Side-chain preferences of an antibody Fv against a bacterial DNA repair methyltransferase

The target is a bacterial methylated-DNA--[protein]-cysteine S-methyltransferase, or possibly one domain of it. Its site combines helices bearing aromatic, aliphatic and basic side chains with neighbouring, largely polar loops.

Target sequence: MTEKPEKRNFFQDVYEVVEQIPAGRVTSYGAIASYLGSKGSARMVGWALIASHPAIKIPAHRVVNRIGMLTGSQHFDSPNAMQERLEQEGVKVENNQVVDFQKLFWDPAKELL

Starting Fv: VH: EVQLVQSGAEVKKPGSSVKVSCKASGYTFAWYELSWVRQAPGQGLEWMGVIYPAADFTNYAQKFQGRVTITADESTSTAYMELSSLRSEDTAVYYCARLRLRENEDKDYWGQGTLVTVSS VL: NFMLTQPHSVSESPGKTVTISCTRSSGGIQHNDVQWYQQRPGSAPTTVIYENNKRASGVPDRFSGSIDSSSNSASLTISGLKTEDEADYYCQSQDETTKHDVFGGGTKLTVL

Backbone model:
């Protein structure tokens, strides 16, 4: 049996957290960075999500900015793809912003205990 | 100790290219992002782009998209910034920097800067 | 992208307090962390403030940073000014969409 050698890096840590975000919930770049601590920053979380497309299948559409805006939308296959994926999961979006953001917010520091 | 040592000053003609090196030591090169920032004489700081070697990731400022290429060689712990189609406005000091944005690391590291002069 | 606008220069006497402003042209200042860099003549810049208000290692507590969403700006405040504080200061934040870093135009601080 051959194990795949992997080099751990901050982007891979981000992808593992993002995979845990439930459908119908959202989180922020800053919340992911805070949960991962000294390994990186919110700035690098944004870069990791840019780098994931299209090769790494993670729910990147569930990551928004700290006020619930879909700031990552230009990195999806079409202008509306991020919003459409969220709406398919029951997350309402108006004016490029998640409706009821505080209710839908998923904090990895609280949820991945 | 962390050090970033850049290649020496260069004089270039308009229309040519320049490639500045940045050799890193004192840390695991691939695990940290490395940014390139320039400063024209008497002017402010201008971000050019970043590389994260562990993920083979680059991100370039819009102004330089199409003219800048940032690469890294993990075997020599050296990053490179190449700027093509040089103009007199590209005369500047070019810095590589490992910018701190991490919980347990609140210090940044900058190379000494490389002056690139573009003149005919 | 957006711009970060700083005054070109500020001056103040030793022992006094100075505030350097940094106004963001579009997007909310509170949406991305603000950093502040100090650059002395002939030297590379160094970080003095990161994540809006946290001091980098070795930075005296007389340096402080803040943001104000109502004016869409950040501020670097230096109290108890010393002649060694004479330098150029740059604010920096990130574009929310492209994730590019953006620097302010810089402020020359003179301590008279």
């Amino acid at each position: 049996m051959t194990e795949k050698p992997e080099k751990r890096n901050f982007f891979q840590d981000v992808y593992e957290v993002v995979e845990q975000i439930p459908a119908g919930r959202v989180t922020s770049y800053g919340a992911i960075a805070s949960y991962l601590g000294s390994k990186g920053s919110a700035r690098m979380v944004g870069w990791a999500l840019i780098a994931s497309h299209p090769a790494i299948k993670i729910p990147a559409h569930r990551v928004v900015n700290r006020i619930g805006m879909l700031t990552g939308s230009q990195h999806f296959d079409s202008p509306n793809a991020m919003q459409e994926r969220l709406e398919q999961e029951g997350v309402k979006v108006e004016n490029n912003q998640v409706v009821d953001f505080q209710k839908l917010f998923w904090d990895p520091a609280k949820e991945l205990l | 100790e962390v050090q970033l040592v850049q290649s020496g000053a260069e004089v270039k003609k308009p229309g040519s290219s320049v490639k500045v090196s940045c050799k890193a030591s004192g840390y695991t090169f691939a695990w940290y992002e490395l940014s390139w920032v320039r400063q024209a004489p008497g002017q402010g700081l201008e971000w050019m782009g970043v590389i994260y070697p562990a993920a083979d990731f680059t991100n370039y400022a819009q102004k330089f998209q199409g003219r800048v290429t940032i690469t890294a060689d993990e075997s020599t712990s050296t990053a490179y910034m190449e700027l093509s189609s040089l103009r007199s406005e590209d005369t500047a000091v070019y810095y590589c920097a490992r910018l701190r944005l991490r919980e347990n690391e609140d210090k940044d590291y900058w190379g000494q800067g490389t002056l690139v002069t573009v003149s005919s | 992208n957006f711009m970060l606008t700083q005054p070109h220069s500020v001056s103040e006497s030793p022992g006094k307090t100075v505030t350097i402003s940094c106004t963001r042209s579009s997007g909310g200042i509170q949406h991305n962390d603000v950093q502040w860099y100090q650059q002395r003549p002939g030297s590379a810049p160094t970080t003095v403030i990161y994540e809006n208000n946290k001091r980098a290692s070795g930075v005296p507590d007389r340096f402080s940073g803040s943001i104000d969403s109502s004016s869409n700006s950040a501020s670097l405040t230096i109290s108890g000014l010393k002649t060694e504080d004479e330098a150029d200061y740059y604010c920096q934040s990130q574009d929310e969409t492209t994730k590019h870093d953006v620097f302010g135009g810089g402020t020359k601080l003179t301590v008279l």

Binder residues carry the prefix H: or L: for the heavy or light chain, target residues carry none, and numbering is sequential along each chain. All structures and outcomes come from computation, not experiment.

Round 1 makes the edit L:Q94H in CDR-L3, where the glutamine rests against R43. This variant is predicted to bind far worse than the start. It has no reliable pose, so contacts cannot explain the loss, and the start remains the best design so far.

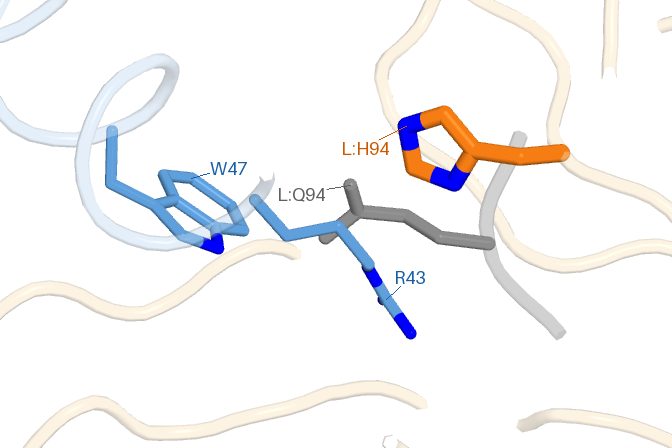
L:Q94H beside R43 and W47, with the old side chain gray, the new one orange and target residues blue. The close-ups each come from a single predicted structure, whose polar contacts are dashed; a bond that most other predictions lack is treated as absent in the text.

Round 2 tests H:N104D, at a CDR-H3 position without lasting target contact. As a result, predicted affinity is neither gained nor lost. The aspartate also fails to engage the target, which probably makes its charge immaterial, and the edit is dropped.

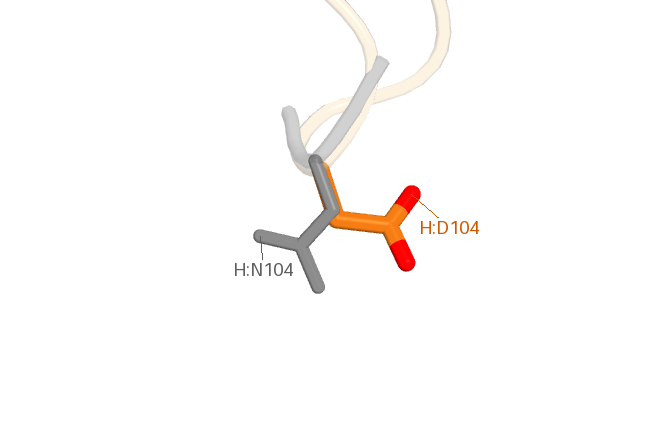
H:N104D, with the old binder laid onto the new pose and no target residue near enough to draw.

Round 3 combines H:A55R+L:T97R. The CDR-H2 alanine touches F11, while the CDR-L3 threonine lies against Q74 and hydrogen-bonds to H75 through its backbone. The expected effect on affinity is severely detrimental. No dependable pose emerges. Long, charged arginines may fit poorly where small residues sat, though either edit could be responsible.

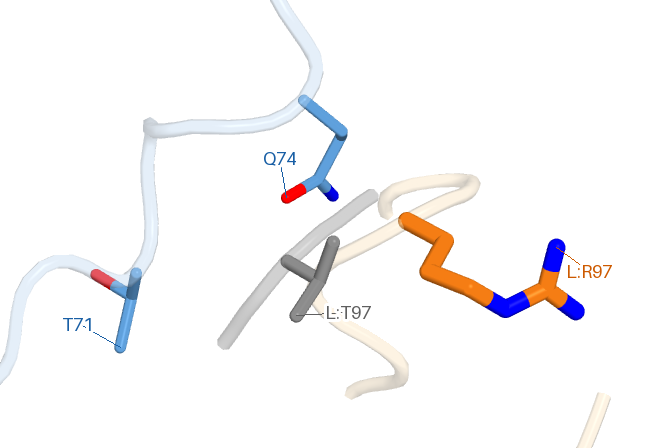
L:T97R with T71 and Q74.

Round 4 introduces H:F57Y+L:D101Y. The CDR-H2 phenylalanine covers F11, W47, I50 and A51, and the CDR-L3 aspartate forms a salt bridge with R43. With this pair, modelling suggests, the binder may well bind far less avidly. Its placement is uncertain, but a hydroxyl on a nonpolar patch and the removal of a countercharge are both plausible costs.

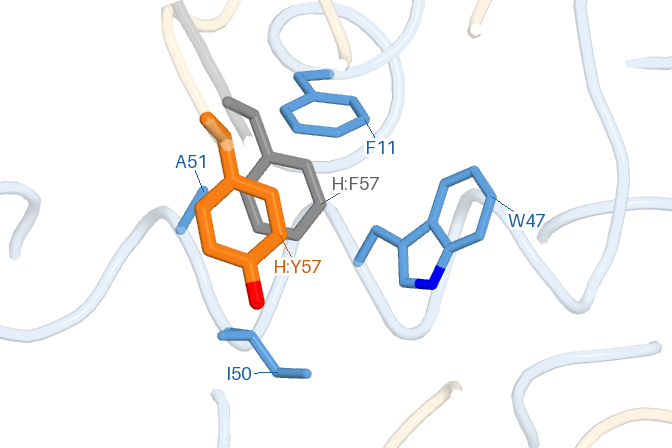
H:F57Y laid onto the earlier pose, among F11, W47, I50 and A51.

Round 5 replaces two CDR-H2 aromatics through H:Y52M+H:F57I. The tyrosine contacts N9, F11 and M44 and hydrogen-bonds to the F10 backbone, next to the phenylalanine's nonpolar patch. Computed affinity falls sharply relative to the best design so far. The variant cannot be placed reliably. Aliphatic side chains perhaps substitute poorly for broad rings, although the two edits cannot be separated.

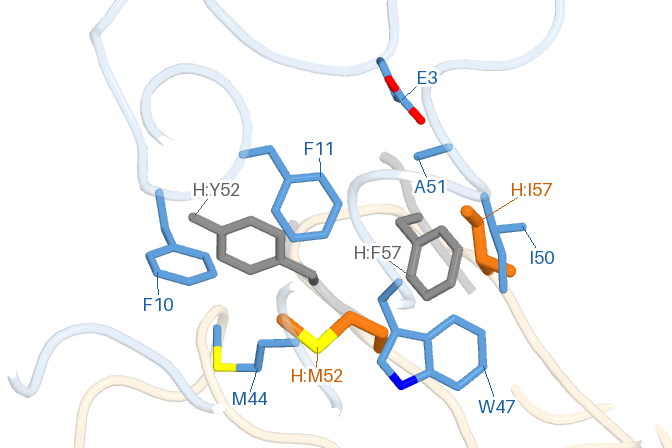
H:Y52M+H:F57I with target residues including F10, F11, M44, W47 and I50.

Round 6 tries H:E103R+L:D101A. The CDR-H3 glutamate only grazes G37 and S38, whereas the aspartate pairs with R43. In the prediction, the change seems to hurt badly. No convincing pose results. Both edits make the binder more positive near K39 and R43, which may be unfavorable, and the start still stands.

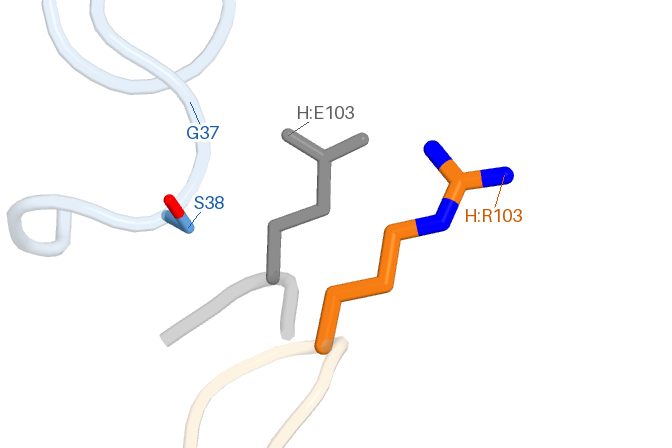
H:E103R laid onto the earlier pose, near G37 and S38.

Round 7 makes H:E33F in CDR-H1, where the glutamate forms a salt bridge with R43 and touches W47. This variant is predicted to bind better, and becomes the best design so far. The phenylalanine nestles against F11, M44 and W47. H:L101 also gains M44 and W47, and L:T97 gains T71, while H:Y52 loses M44. Burying a ring in this hydrophobic cluster apparently outweighs the salt bridge, perhaps because L:D101 remains available to R43.

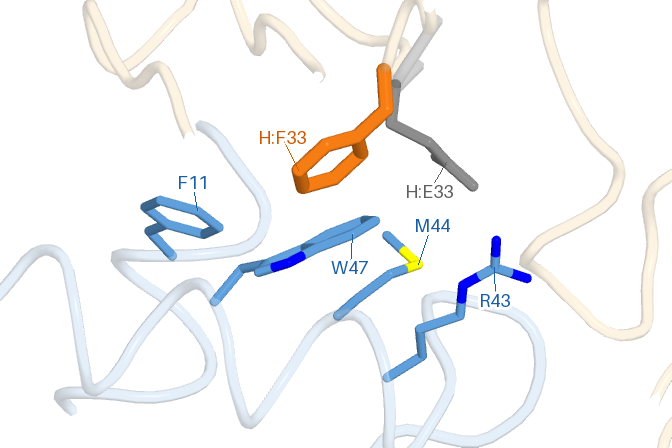
H:E33F among F11, R43, M44 and W47.

Round 8 adds H:Y52R to that design, replacing a tyrosine that contacts N9 and F11 and bonds to the F10 backbone. As a result, much predicted affinity is lost, and the tyrosine stays. There is no trustworthy pose, but a flexible cation presumably cannot reproduce the ring's combination of packing and hydrogen bonding.

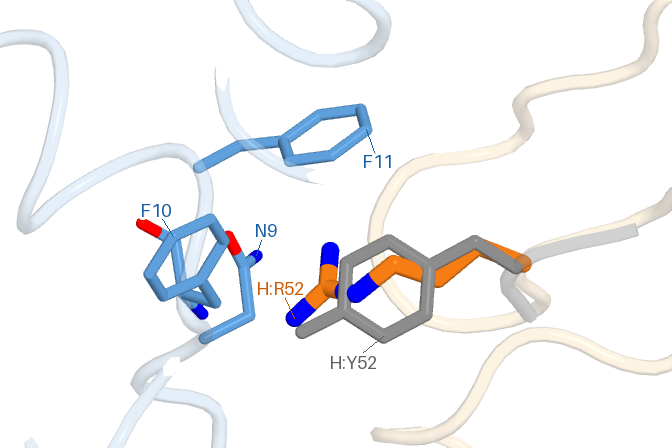
H:Y52R laid onto the earlier pose, beside N9, F10 and F11.

Round 9 examines L:K99N in CDR-L3. The lysine lies along Y29, G46 and I50, with its backbone hydrogen-bonded to W47. The expected effect on affinity is beneficial, and the edit is carried forward with H:E33F. The asparagine packs against R43 and W47 and hydrogen-bonds with R43 through side-chain and backbone groups. Elsewhere, H:N59 meets W47 and H:E103 meets S41, while H:L101, H:R102 and L:H31 release W47, M44 and I67, respectively. A short neutral amide probably suits the surroundings of R43 better than another positive charge.

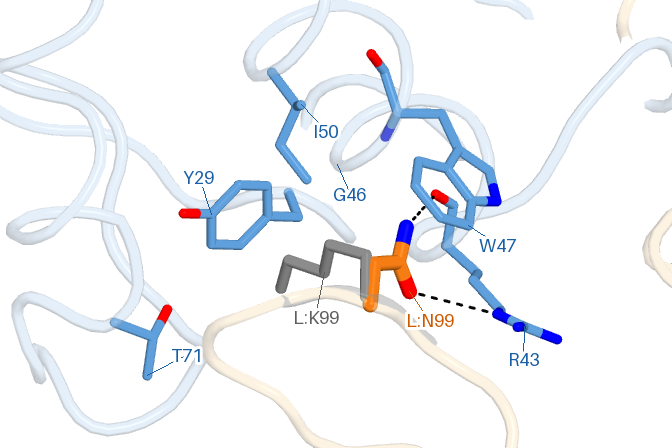
L:K99N with Y29, R43, G46, W47, I50 and T71.

Round 10 combines H:W31S+L:Q94H. The CDR-H1 tryptophan has no persistent target contact, and the glutamine rests on R43. With these edits, the model suggests, the binder may well bind more avidly, and both are retained. The serine makes no stable contact, while the histidine touches R43 and W47. The pose shifts, bringing H:L99 onto M44 and W47 and parting H:N59 from W47 and H:L101 from R43. H:A54 exchanges its backbone hydrogen bond to N9 for packing.

Since L:Q94H alone fares so poorly in the starting design, its effect seems to depend on context. The serine, the earlier edits or both may accommodate it, and neither edit in this pair can take sole credit.

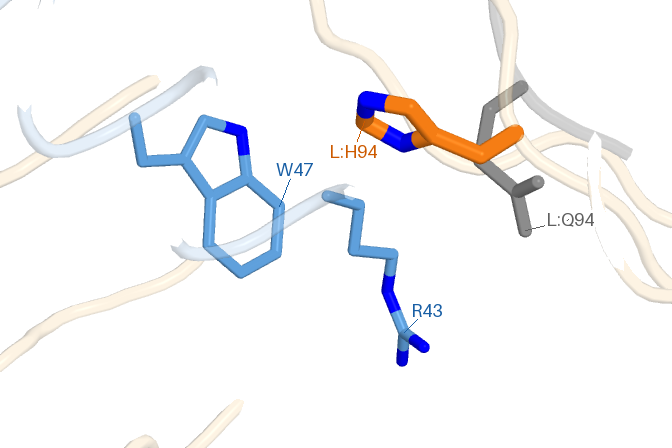
L:Q94H with R43 and W47.

Round 11 tests L:Q30F in CDR-L1, where the glutamine now only brushes R66. Computed affinity roughly matches that of the best design so far, which is kept. The phenylalanine hydrogen-bonds to R66 through its backbone, an interaction that needs no ring, so the side chain probably matters little.

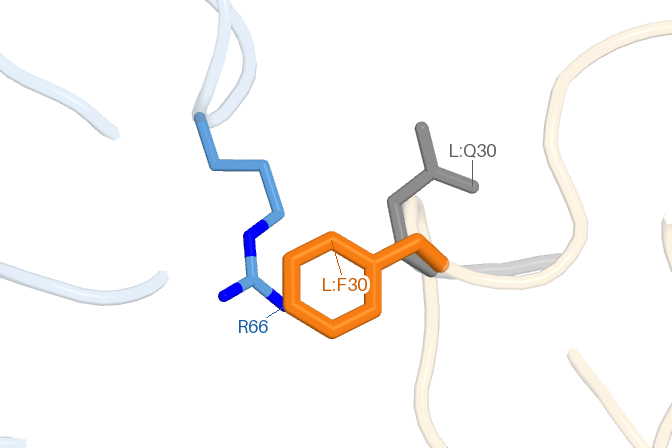
L:Q30F beside R66.

Round 12 applies H:Y52R to the current design, whose tyrosine still engages N9, F11 and the F10 backbone. The change seems to hurt predicted binding greatly. The arginine touches F11 and bonds to the K7 backbone in a shifted pose. CDR-H3 gains polar contacts with E6, K39 and R43, but H:A54 leaves N9 and H:L99 leaves M44 and W47. Together with round 8, this suggests that the tyrosine helps seat the heavy chain in a way that extra polar contacts cannot replace.

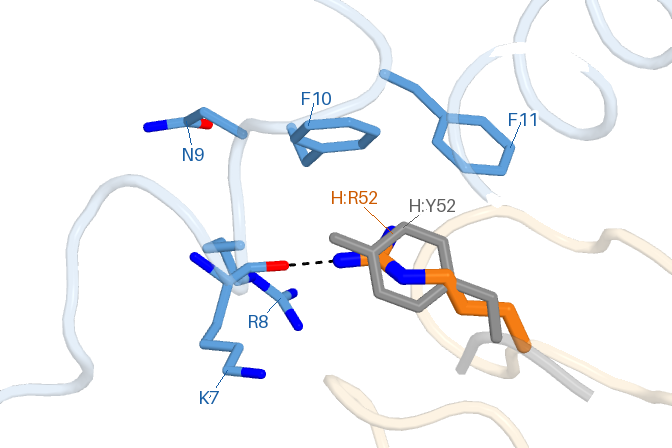
H:Y52R with K7, R8, N9, F10 and F11.

Round 13 makes L:D33E, lengthening a CDR-L1 aspartate that now forms a salt bridge with K39. This variant is predicted to bind about as well as the best design so far, and is not adopted. The glutamate merely skims K39 and G40, suggesting that a nearby negative charge suffices or that the bridge contributes little.

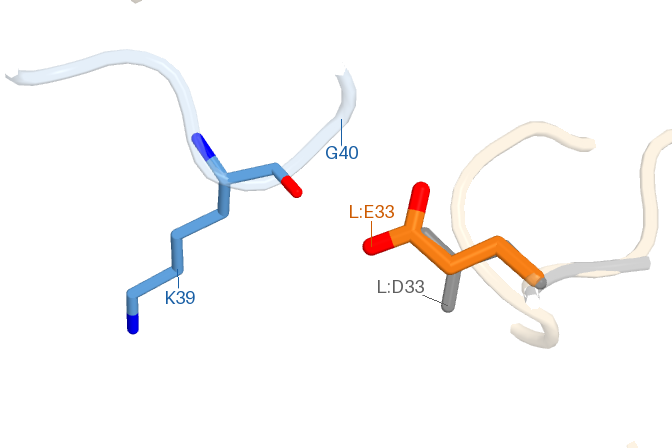
L:D33E near K39 and G40.

Round 14 tries L:E96A in CDR-L3, where the glutamate hydrogen-bonds to N65 and lies against N65 and T71. As a result, predicted affinity is lost, and the glutamate stays. Alanine keeps only the T71 contact. Losing N65 is the likely cost, which a restored backbone bond from H:A54 to N9 does not appear to offset.

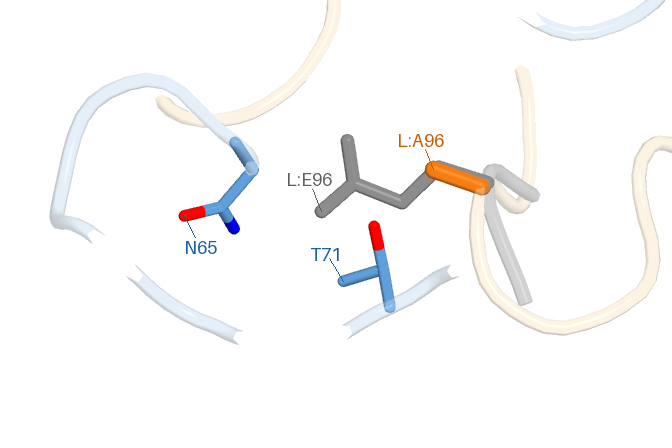
L:E96A with N65 and T71.

Round 15 pairs H:A55L+L:D101P. The alanine touches F11, and the aspartate both packs and forms a salt bridge with R43. The expected effect on affinity is detrimental. Leucine still meets F11, but proline makes no sustained contact. As the pose shifts, H:Y52 and H:A54 leave N9 and the tyrosine's bond to F10 breaks, although other heavy-chain residues gain R43, M44 and W47. The missing charge, a proline-constrained loop or the bulkier leucine could each contribute.

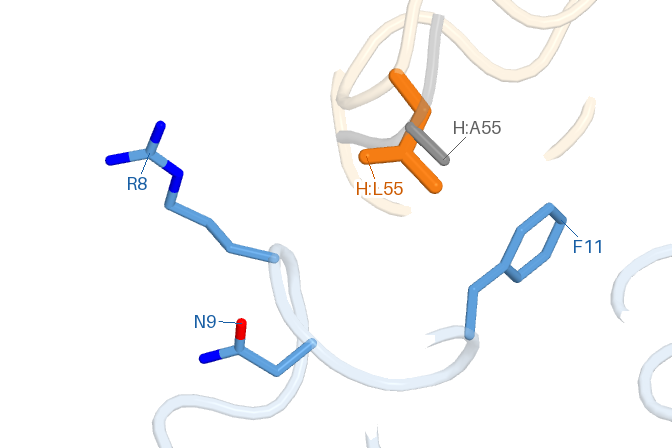
H:A55L beside R8, N9 and F11.

The best design overall is that of round 10, carrying H:W31S+H:E33F+L:Q94H+L:K99N. It has a confidently modelled interface and is predicted to bind far better than the start.

Final Fv: VH: EVQLVQSGAEVKKPGSSVKVSCKASGYTFASYFLSWVRQAPGQGLEWMGVIYPAADFTNYAQKFQGRVTITADESTSTAYMELSSLRSEDTAVYYCARLRLRENEDKDYWGQGTLVTVSS VL: NFMLTQPHSVSESPGKTVTISCTRSSGGIQHNDVQWYQQRPGSAPTTVIYENNKRASGVPDRFSGSIDSSSNSASLTISGLKTEDEADYYCQSHDETTNHDVFGGGTKLTVL

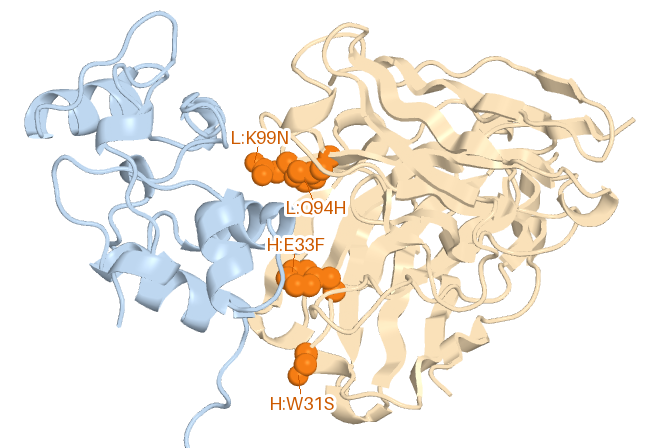
The final complex, with the target pale blue, the binder pale orange and side chains that differ from the start as orange spheres.

Against this target, the predictions favor an aromatic heavy-chain surface over F10, F11, M44, W47 and I50. It consists of phenylalanine at H:33, tyrosine at H:52 to reach the F10 backbone, and probably phenylalanine at H:57, which is edited only in pairs. H:V50, H:A55 and H:L99 complete the nonpolar packing.

On the light chain they favor polar side chains. These are asparagine at L:99, which in the final pose meets W47, I50 and H75, glutamate at L:96 for N65, and probably aspartate at L:101 for R43, since every paired variant lacking it fares worse. Histidine at L:94 fits against R43 and W47 in the final context, while H:104, L:30 and L:33 tolerate the substitutions tried. The predictions argue against arginine at H:52, against trimming L:96 to alanine, and, less certainly, against enlarging H:55 or removing the countercharge to R43 at L:101.